User: The target is a phage envelope protein from Legionella.

Target sequence: MQNTPSNIAIKIKDLCVARAKSPGDFTEFTNQLMALGVIRQTYDVLEDSLYFYSKDTMLYRLALSETTNKANQTKFIFGDSLDEARVKNAIENLDTKKLSVFEFHRELAQAGIVYVSVFLNMKTIYYFGQDGKYFLEKY

Starting binder: EKKSAIFEAFQLDMFIAYYRQLMKDGKLTKESLEEFEEGKEEYKEKLGLSKLDEEALEDFLEELKEEYEKQEKEKS

Predicted starting complex, target first:
């Protein structure tokens, strides 16, 4: 019996559940994803969703939208162009717990970010802007 | 050995998404509520939480409890 995309999707879902239940090292999570053939994980800021891709297909989509509905259901306003300094400041403020996760997603949108893509084999995170510009972060 | 804060945010997002899906599917149990409380404390201890994230998790716990009680009422 071959591994089908739907069987792989179930395994990705199970990894996300395991990660959700026990916070741990992100490197372990990415190694497990790569073992299933995942080469790229993308956060779509507008959809508030994580996508997991192989070389040839989208394997699994995890919708996160309801994580932001509880306290304030304000639609995000997107900036027209990448504001790299604003994104870097938001990442620092998230790291120091000065921003909530909801506020961080709002900052990404206002800084013009549309996708945050992790290229797993390269251990690189790309922040793509509305204007087609980008910057990257190695991990 | 820099840790990226965005990965920590994604973990918290996945935590909330998991329990919200249990709630939507009508699969909440007393055990899952206990797991959520333990997980919330684990995230606080291991990763730290902003004040607003902590408040959001407490509010969500209340929502989960209300839905669980609703499910239990419908069984009687």
């Amino acid at each position: 019996m071959q591994n089908t995309p739907s069987n792989i999707a179930i395994k990705i879902k199970d990894l996300c559940v395991a990660r959700a239940k026990s916070p741990g090292d992100f490197t372990e999570f990415t190694n497990q994803l790569m073992a299933l053939g995942v080469i790229r994980q993308t956060y779509d800021v507008l959809e508030d969703s994580l996508y997991f891709y192989s070389k040839d297909t989208m394997l699994y989509r995890l919708a996160l939208s309801e994580t932001t509905n509880k306290a304030n259901q304000t639609k995000f306003i997107f900036g027209d162009s990448l504001d790299e300094a604003r994104v870097k400041n938001a990442i620092e403020n998230l790291d120091t717990k000065k921003l909530s996760v909801f506020e961080f997603h709002r900052e990404l949108a206002q800084a013009g970010i549309v996708y945050v893509s992790v290229f797993l084999n390269m251990k690189t995170i790309y922040y793509f802007g509305q204007d087609g510009k980008y910057f990257l972060e190695k991990y | 050995e820099k840790k990226s804060a965005i990965f920590e945010a994604f973990q918290l997002d996945m935590f909330i998404a998991y329990y919200r899906q249990l709630m939507k599917d009508g699969k909440l149990t007393k055990e899952s509520l206990e797991e959520f409380e333990e997980g919330k404390e684990e995230y606080k201890e291991k990763l730290g939480l902003s004040k607003l994230d902590e408040e959001a998790l407490e509010d969500f716990l209340e929502e989960l409890k209300e839905e669980y009680e609703k499910q239990e009422k419908e069984k009687s």

All structures and outcomes here are computed predictions, not measurements.

What do the binder mutations Y43L, K46R and G48D do?

Advisor: Predicted binding is greatly reduced. Binder Tyr43 donates a hydrogen bond to the backbone of target Ala20, which leucine cannot do. Arg46 leans on target Pro23, and Asp48 only grazes target Lys97. The lost bond may contribute, but the mutations are not separated.

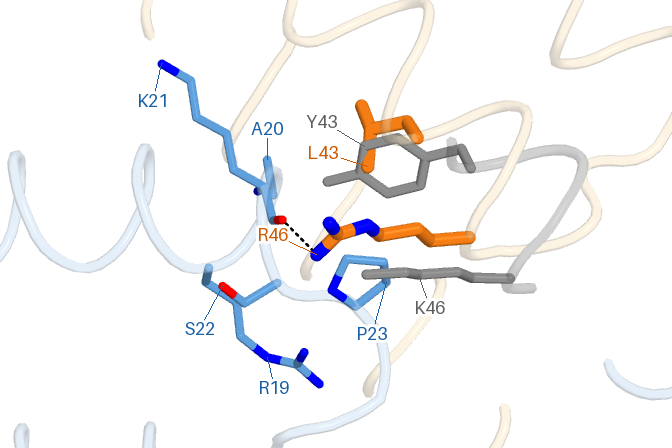
Y43L and K46R near target Ala20 and Pro23, with old side chains gray, new ones orange and target residues blue. In every panel, a dashed line is a polar contact in that particular model; the text follows the consensus of the predictions, so the two can differ.

User: Back on the starting design, what about F7R and E35W?

Advisor: The modelled interface deteriorates. In the binder's first helix, Arg7 keeps most of phenylalanine's contacts and bonds to target Thr30, but leaves target Val118. In the second helix, Trp35 rests against target Lys21 without glutamate's salt bridge.

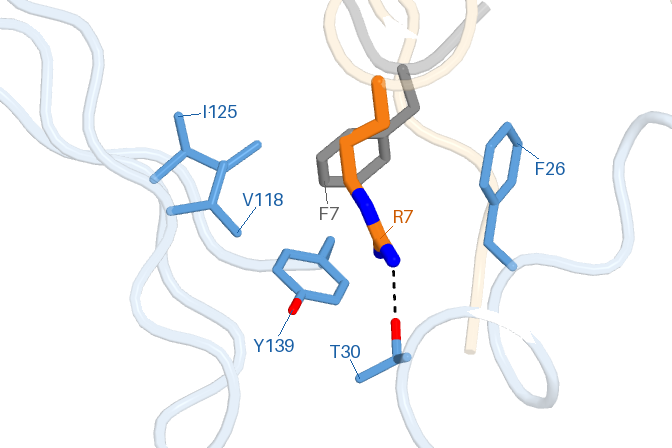
F7R among target Phe26, Thr30, Ile125 and Tyr139.

User: And Y18M with D53E?

Advisor: The pair is predicted to be very harmful. Binder Met18 still touches target Val17 and Lys21 but lacks tyrosine's hydrogen bond to the lysine. In the third helix, Glu53 keeps the bond to the backbone of target Val101 but no longer packs against that residue.

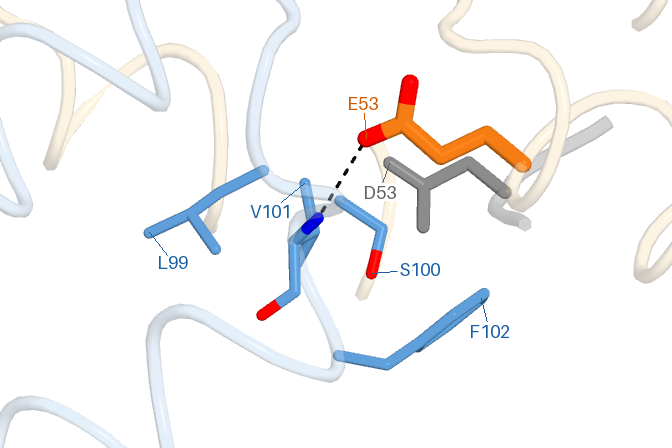
D53E beside target Ser100 and Val101.

User: How do G48S and D59E fare?

Advisor: Predicted binding is reduced. Neither binder position makes a firm target contact before or after, so direct contacts do not explain it. Elsewhere, hydrogen bonds to target Arg19 and Lys21 disappear.

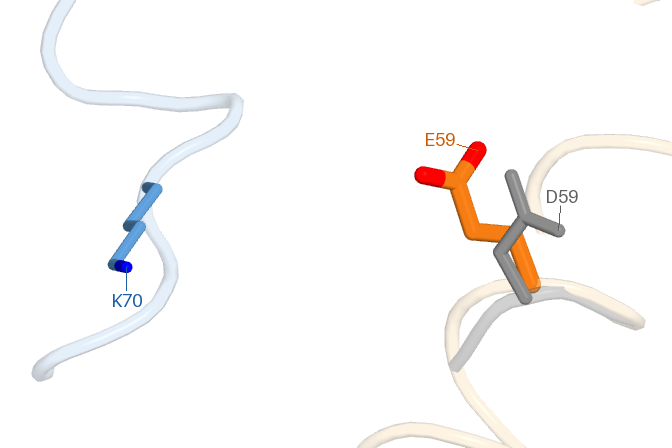
D59E with target Lys70.

User: The next step combines S4P, A17H and E42K.

Advisor: The modelled interface improves, and this becomes the running best. Binder Pro4 settles against target Phe26, Ile125 and Tyr139, a hydrophobic patch that serine hardly reaches. His17 extends further than alanine, meeting target Leu62 and Leu64 and hydrogen bonding to Thr67. Lys42 keeps the contact with target Pro23. The added packing plausibly helps, though no single mutation can be credited.

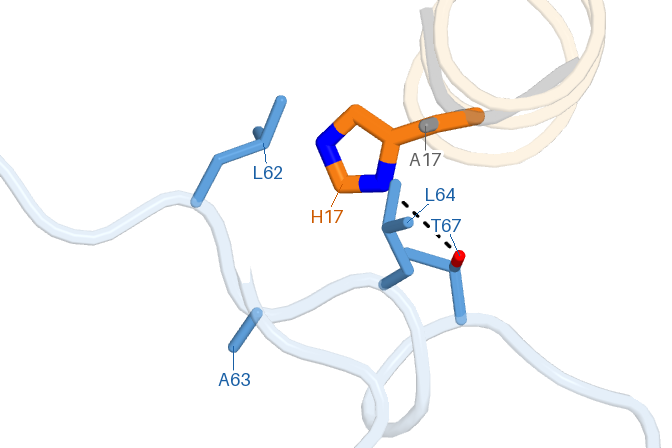
A17H beside target Leu62, Leu64 and Thr67.

User: What happens when R20Q and S50D are added to that?

Advisor: Predicted binding is sharply reduced. Binder Gln20 loses arginine's hydrogen bond to the backbone of target Thr67. In the loop before the third helix, Asp50 leaves target Lys97 for Leu99 and Ser100, bringing its negative charge near target Glu103, which probably repels it.

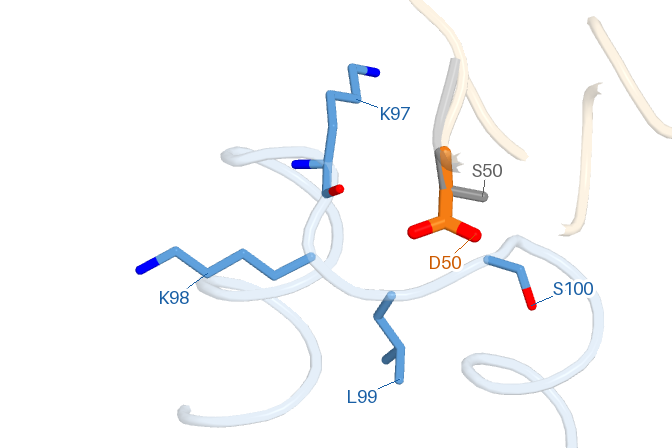
S50D near target Lys97, Leu99 and Ser100.

User: What about F7Y, S50Q and D53S?

Advisor: Together they are predicted to be strongly deleterious. Binder Tyr7 keeps target Phe26 and gains Phe29, but gives up Val118, Ile125 and Tyr139. Gln50 makes no lasting contact, and the short Ser53 loses the backbone bond to target Val101. Separate parts of the interface thus loosen at once.

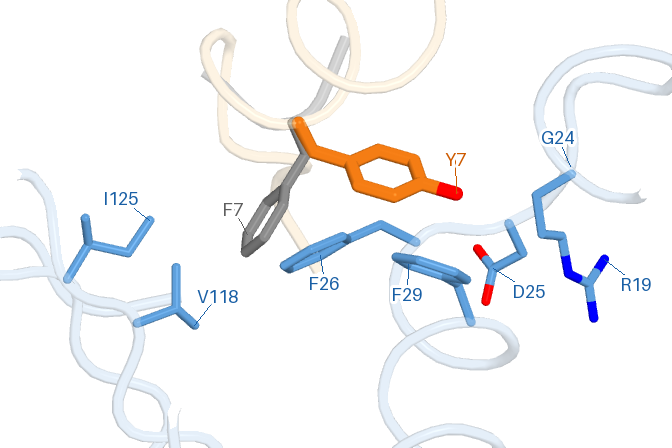
F7Y among target Phe26, Phe29, Val118 and Ile125.

User: And F10I, Y19A and Y43L?

Advisor: The modelled interface deteriorates. Binder Ile10 retains phenylalanine's partners, target Tyr43 and Leu50, and Ala19 removes only a glancing contact. The binder's own position 43 again loses its bond to target Ala20, the clearest local loss.

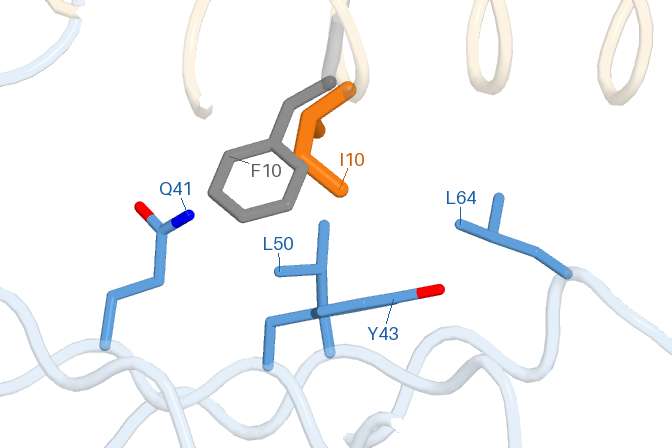
F10I beside target Tyr43 and Leu50.

User: How do Q11E, K46A and D53Q turn out?

Advisor: Predicted binding is much reduced, and the contacts say little about why. Binder Glu11 still lies against target Arg19 without forming a salt bridge, Ala46 touches target Pro23, and Gln53 keeps the bond to target Val101. Every replacement of binder Asp53 so far accompanies a large drop, though always alongside other mutations.

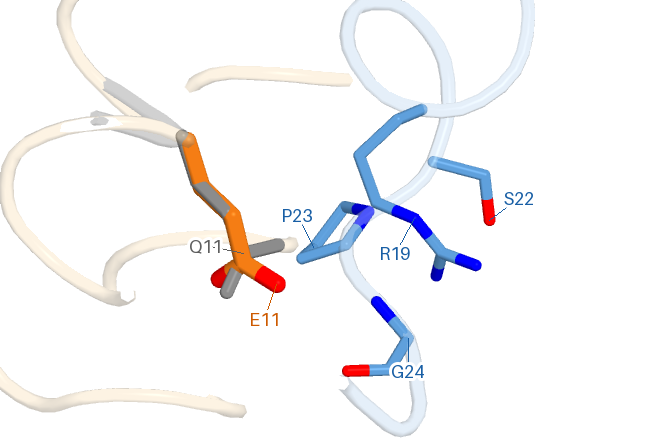
Q11E near target Arg19 and Pro23.

User: What of P4D, A9V and E35R?

Advisor: This step is predicted to be harmful. Binder Val9 reaches beyond target Val101 to Leu94, Phe104 and His105. However, Asp4 abandons proline's hydrophobic patch, and Arg35 cannot pair with the likewise positive target Lys21. Those losses may outweigh the extra packing.

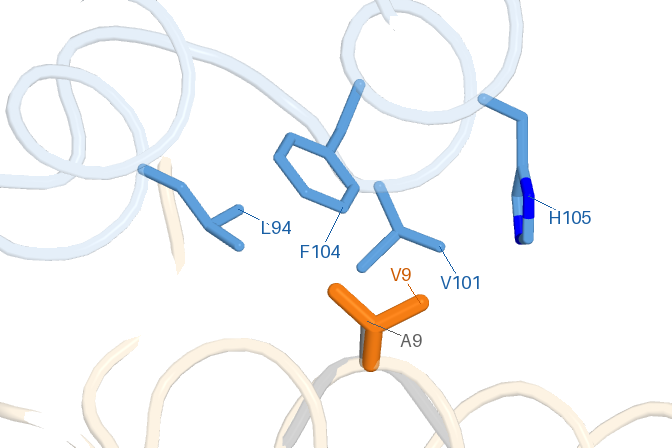
A9V among target Leu94, Val101, Phe104 and His105.

User: Suppose the mutations are F7L and H17L.

Advisor: Predicted binding is reduced. Binder Leu7 holds target Phe26 and Tyr139 but misses Val118 and Ile125. Leu17 keeps only target Leu62, losing Leu64 and the hydrogen bond to Thr67. That partly polar site may suit histidine better than a plain hydrocarbon.

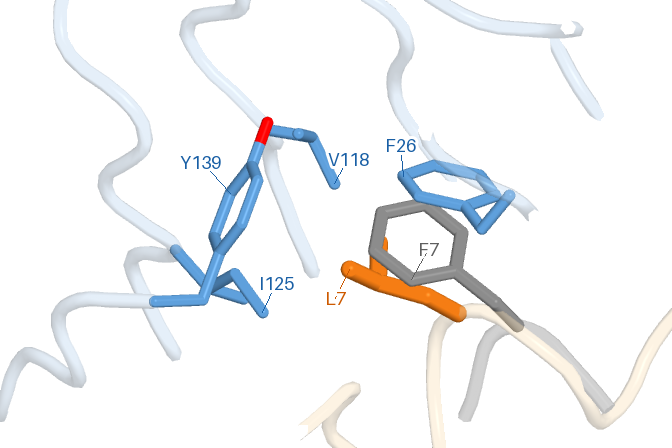
F7L among target Phe26, Val118, Ile125 and Tyr139.

User: What do M14Y, Y18P and L52E do?

Advisor: The modelled interface deteriorates. Binder Tyr14 adds contacts with target Val17 and Tyr60, but Pro18 loses target Lys21, and proline tends to disrupt a helix. Glu52 puts a negative charge near target Glu103, where leucine packs without repulsion.

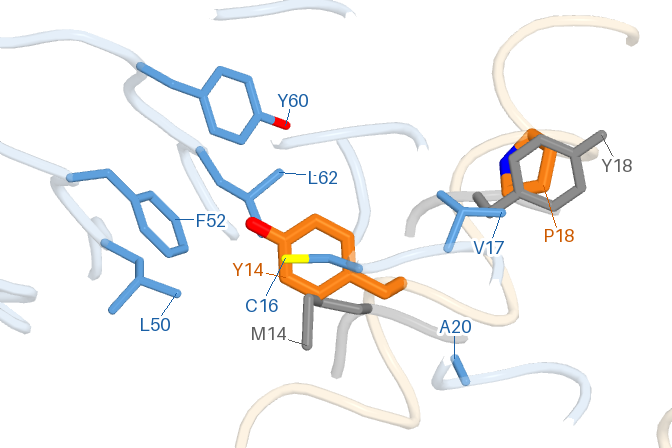
M14Y and Y18P near target Cys16, Val17, Tyr60 and Leu62.

User: And E8I, Q11T and L49Y?

Advisor: They are predicted to be deleterious. Binder Ile8 cannot keep glutamate's salt bridge to target Lys97, a plausible cost. Thr11 hydrogen bonds to target Arg19 and touches Pro23, while Tyr49, like leucine, only brushes target Lys97.

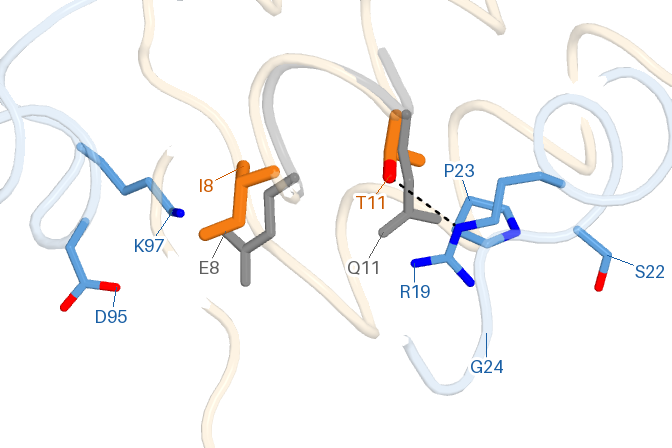
Q11T and E8I near target Arg19, Pro23, Asp95 and Lys97.

User: How about A9S, F10I and D13A?

Advisor: Predicted binding is essentially unchanged, so the running best stays. Binder Ala13 loses aspartate's hydrogen bond to target His105, but Ser9 makes one to the same residue, perhaps compensating. Ile10 again preserves the packing against target Tyr43 and Leu50.

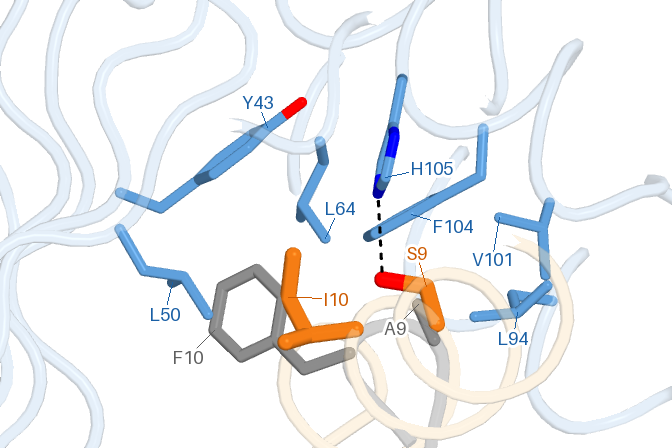
A9S and F10I near target Tyr43, Leu50, Val101 and His105.

User: What comes of K2H with Y43F?

Advisor: The pair is predicted to be neutral and is not carried forward. Binder Phe43 stays on target Pro23 but lacks the hydroxyl that bonds to Ala20. Binder His2 gains a hydrogen bond to target Glu137 and touches Tyr139. Either this offsets the loss, or the Ala20 bond matters little while a ring remains.

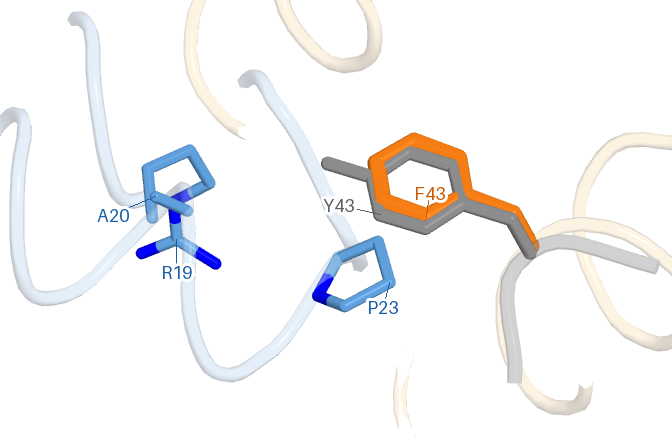
Y43F beside target Ala20 and Pro23.

User: And F7D with Y43H?

Advisor: Predicted binding is improved, giving a new running best. Binder Asp7 sheds most of phenylalanine's hydrophobic contacts but keeps target Phe26 and forms a salt bridge with Arg19. Arginine, tyrosine and leucine at this position offer no such pairing, which may explain the difference. Binder His43 preserves both the Ala20 backbone bond and the ring against target Pro23. Neither mutation is tested alone.

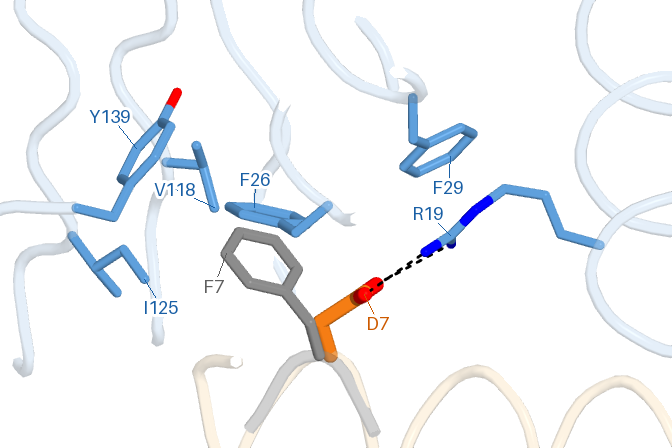
F7D near target Arg19 and Phe26.

User: Which design is best overall, and what does this target want?

Advisor: The best carries S4P, F7D, A17H, E42K and Y43H, with a confidently modelled interface and better predicted binding than the start.

Final binder: EKKPAIDEAFQLDMFIHYYRQLMKDGKLTKESLEEFEEGKEKHKEKLGLSKLDEEALEDFLEELKEEYEKQEKEKS

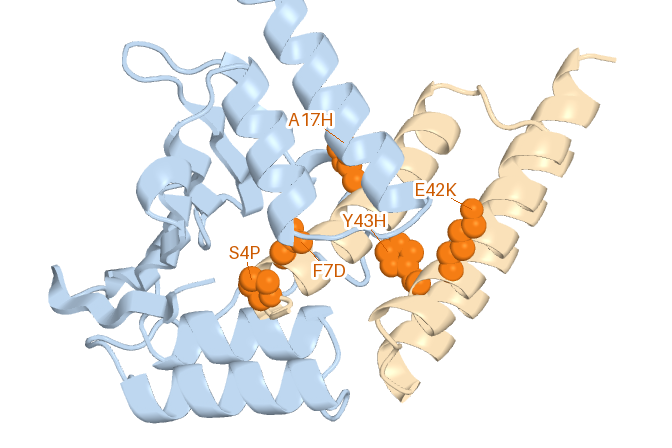
The final complex, with the target pale blue, the binder pale orange and side chains that differ from the start as orange spheres.

The predictions favor a first helix that combines hydrophobic packing with well-placed polar groups. Binder Pro4 covers target Phe26 and Ile125, Phe10 and Met14 pack around target Cys16 and Leu62, His17 reaches target Leu64 and Thr67, and Tyr18 lies on target Val17 and Lys21. Acids at binder positions 7, 8 and 35 pair with target Arg19, Lys97 and Lys21, respectively.

Beyond that helix, they favor a ring at binder position 43 against target Pro23, ideally able to bond to the Ala20 backbone, along with Ser50 by target Lys97 and Asp53 at the Val101 backbone.

They disfavor acids at binder positions 50 and 52 near target Glu103, leucine at 43, proline at 18, and losing the acid at 8 or 35. Since every step combines mutations, these preferences are inferences.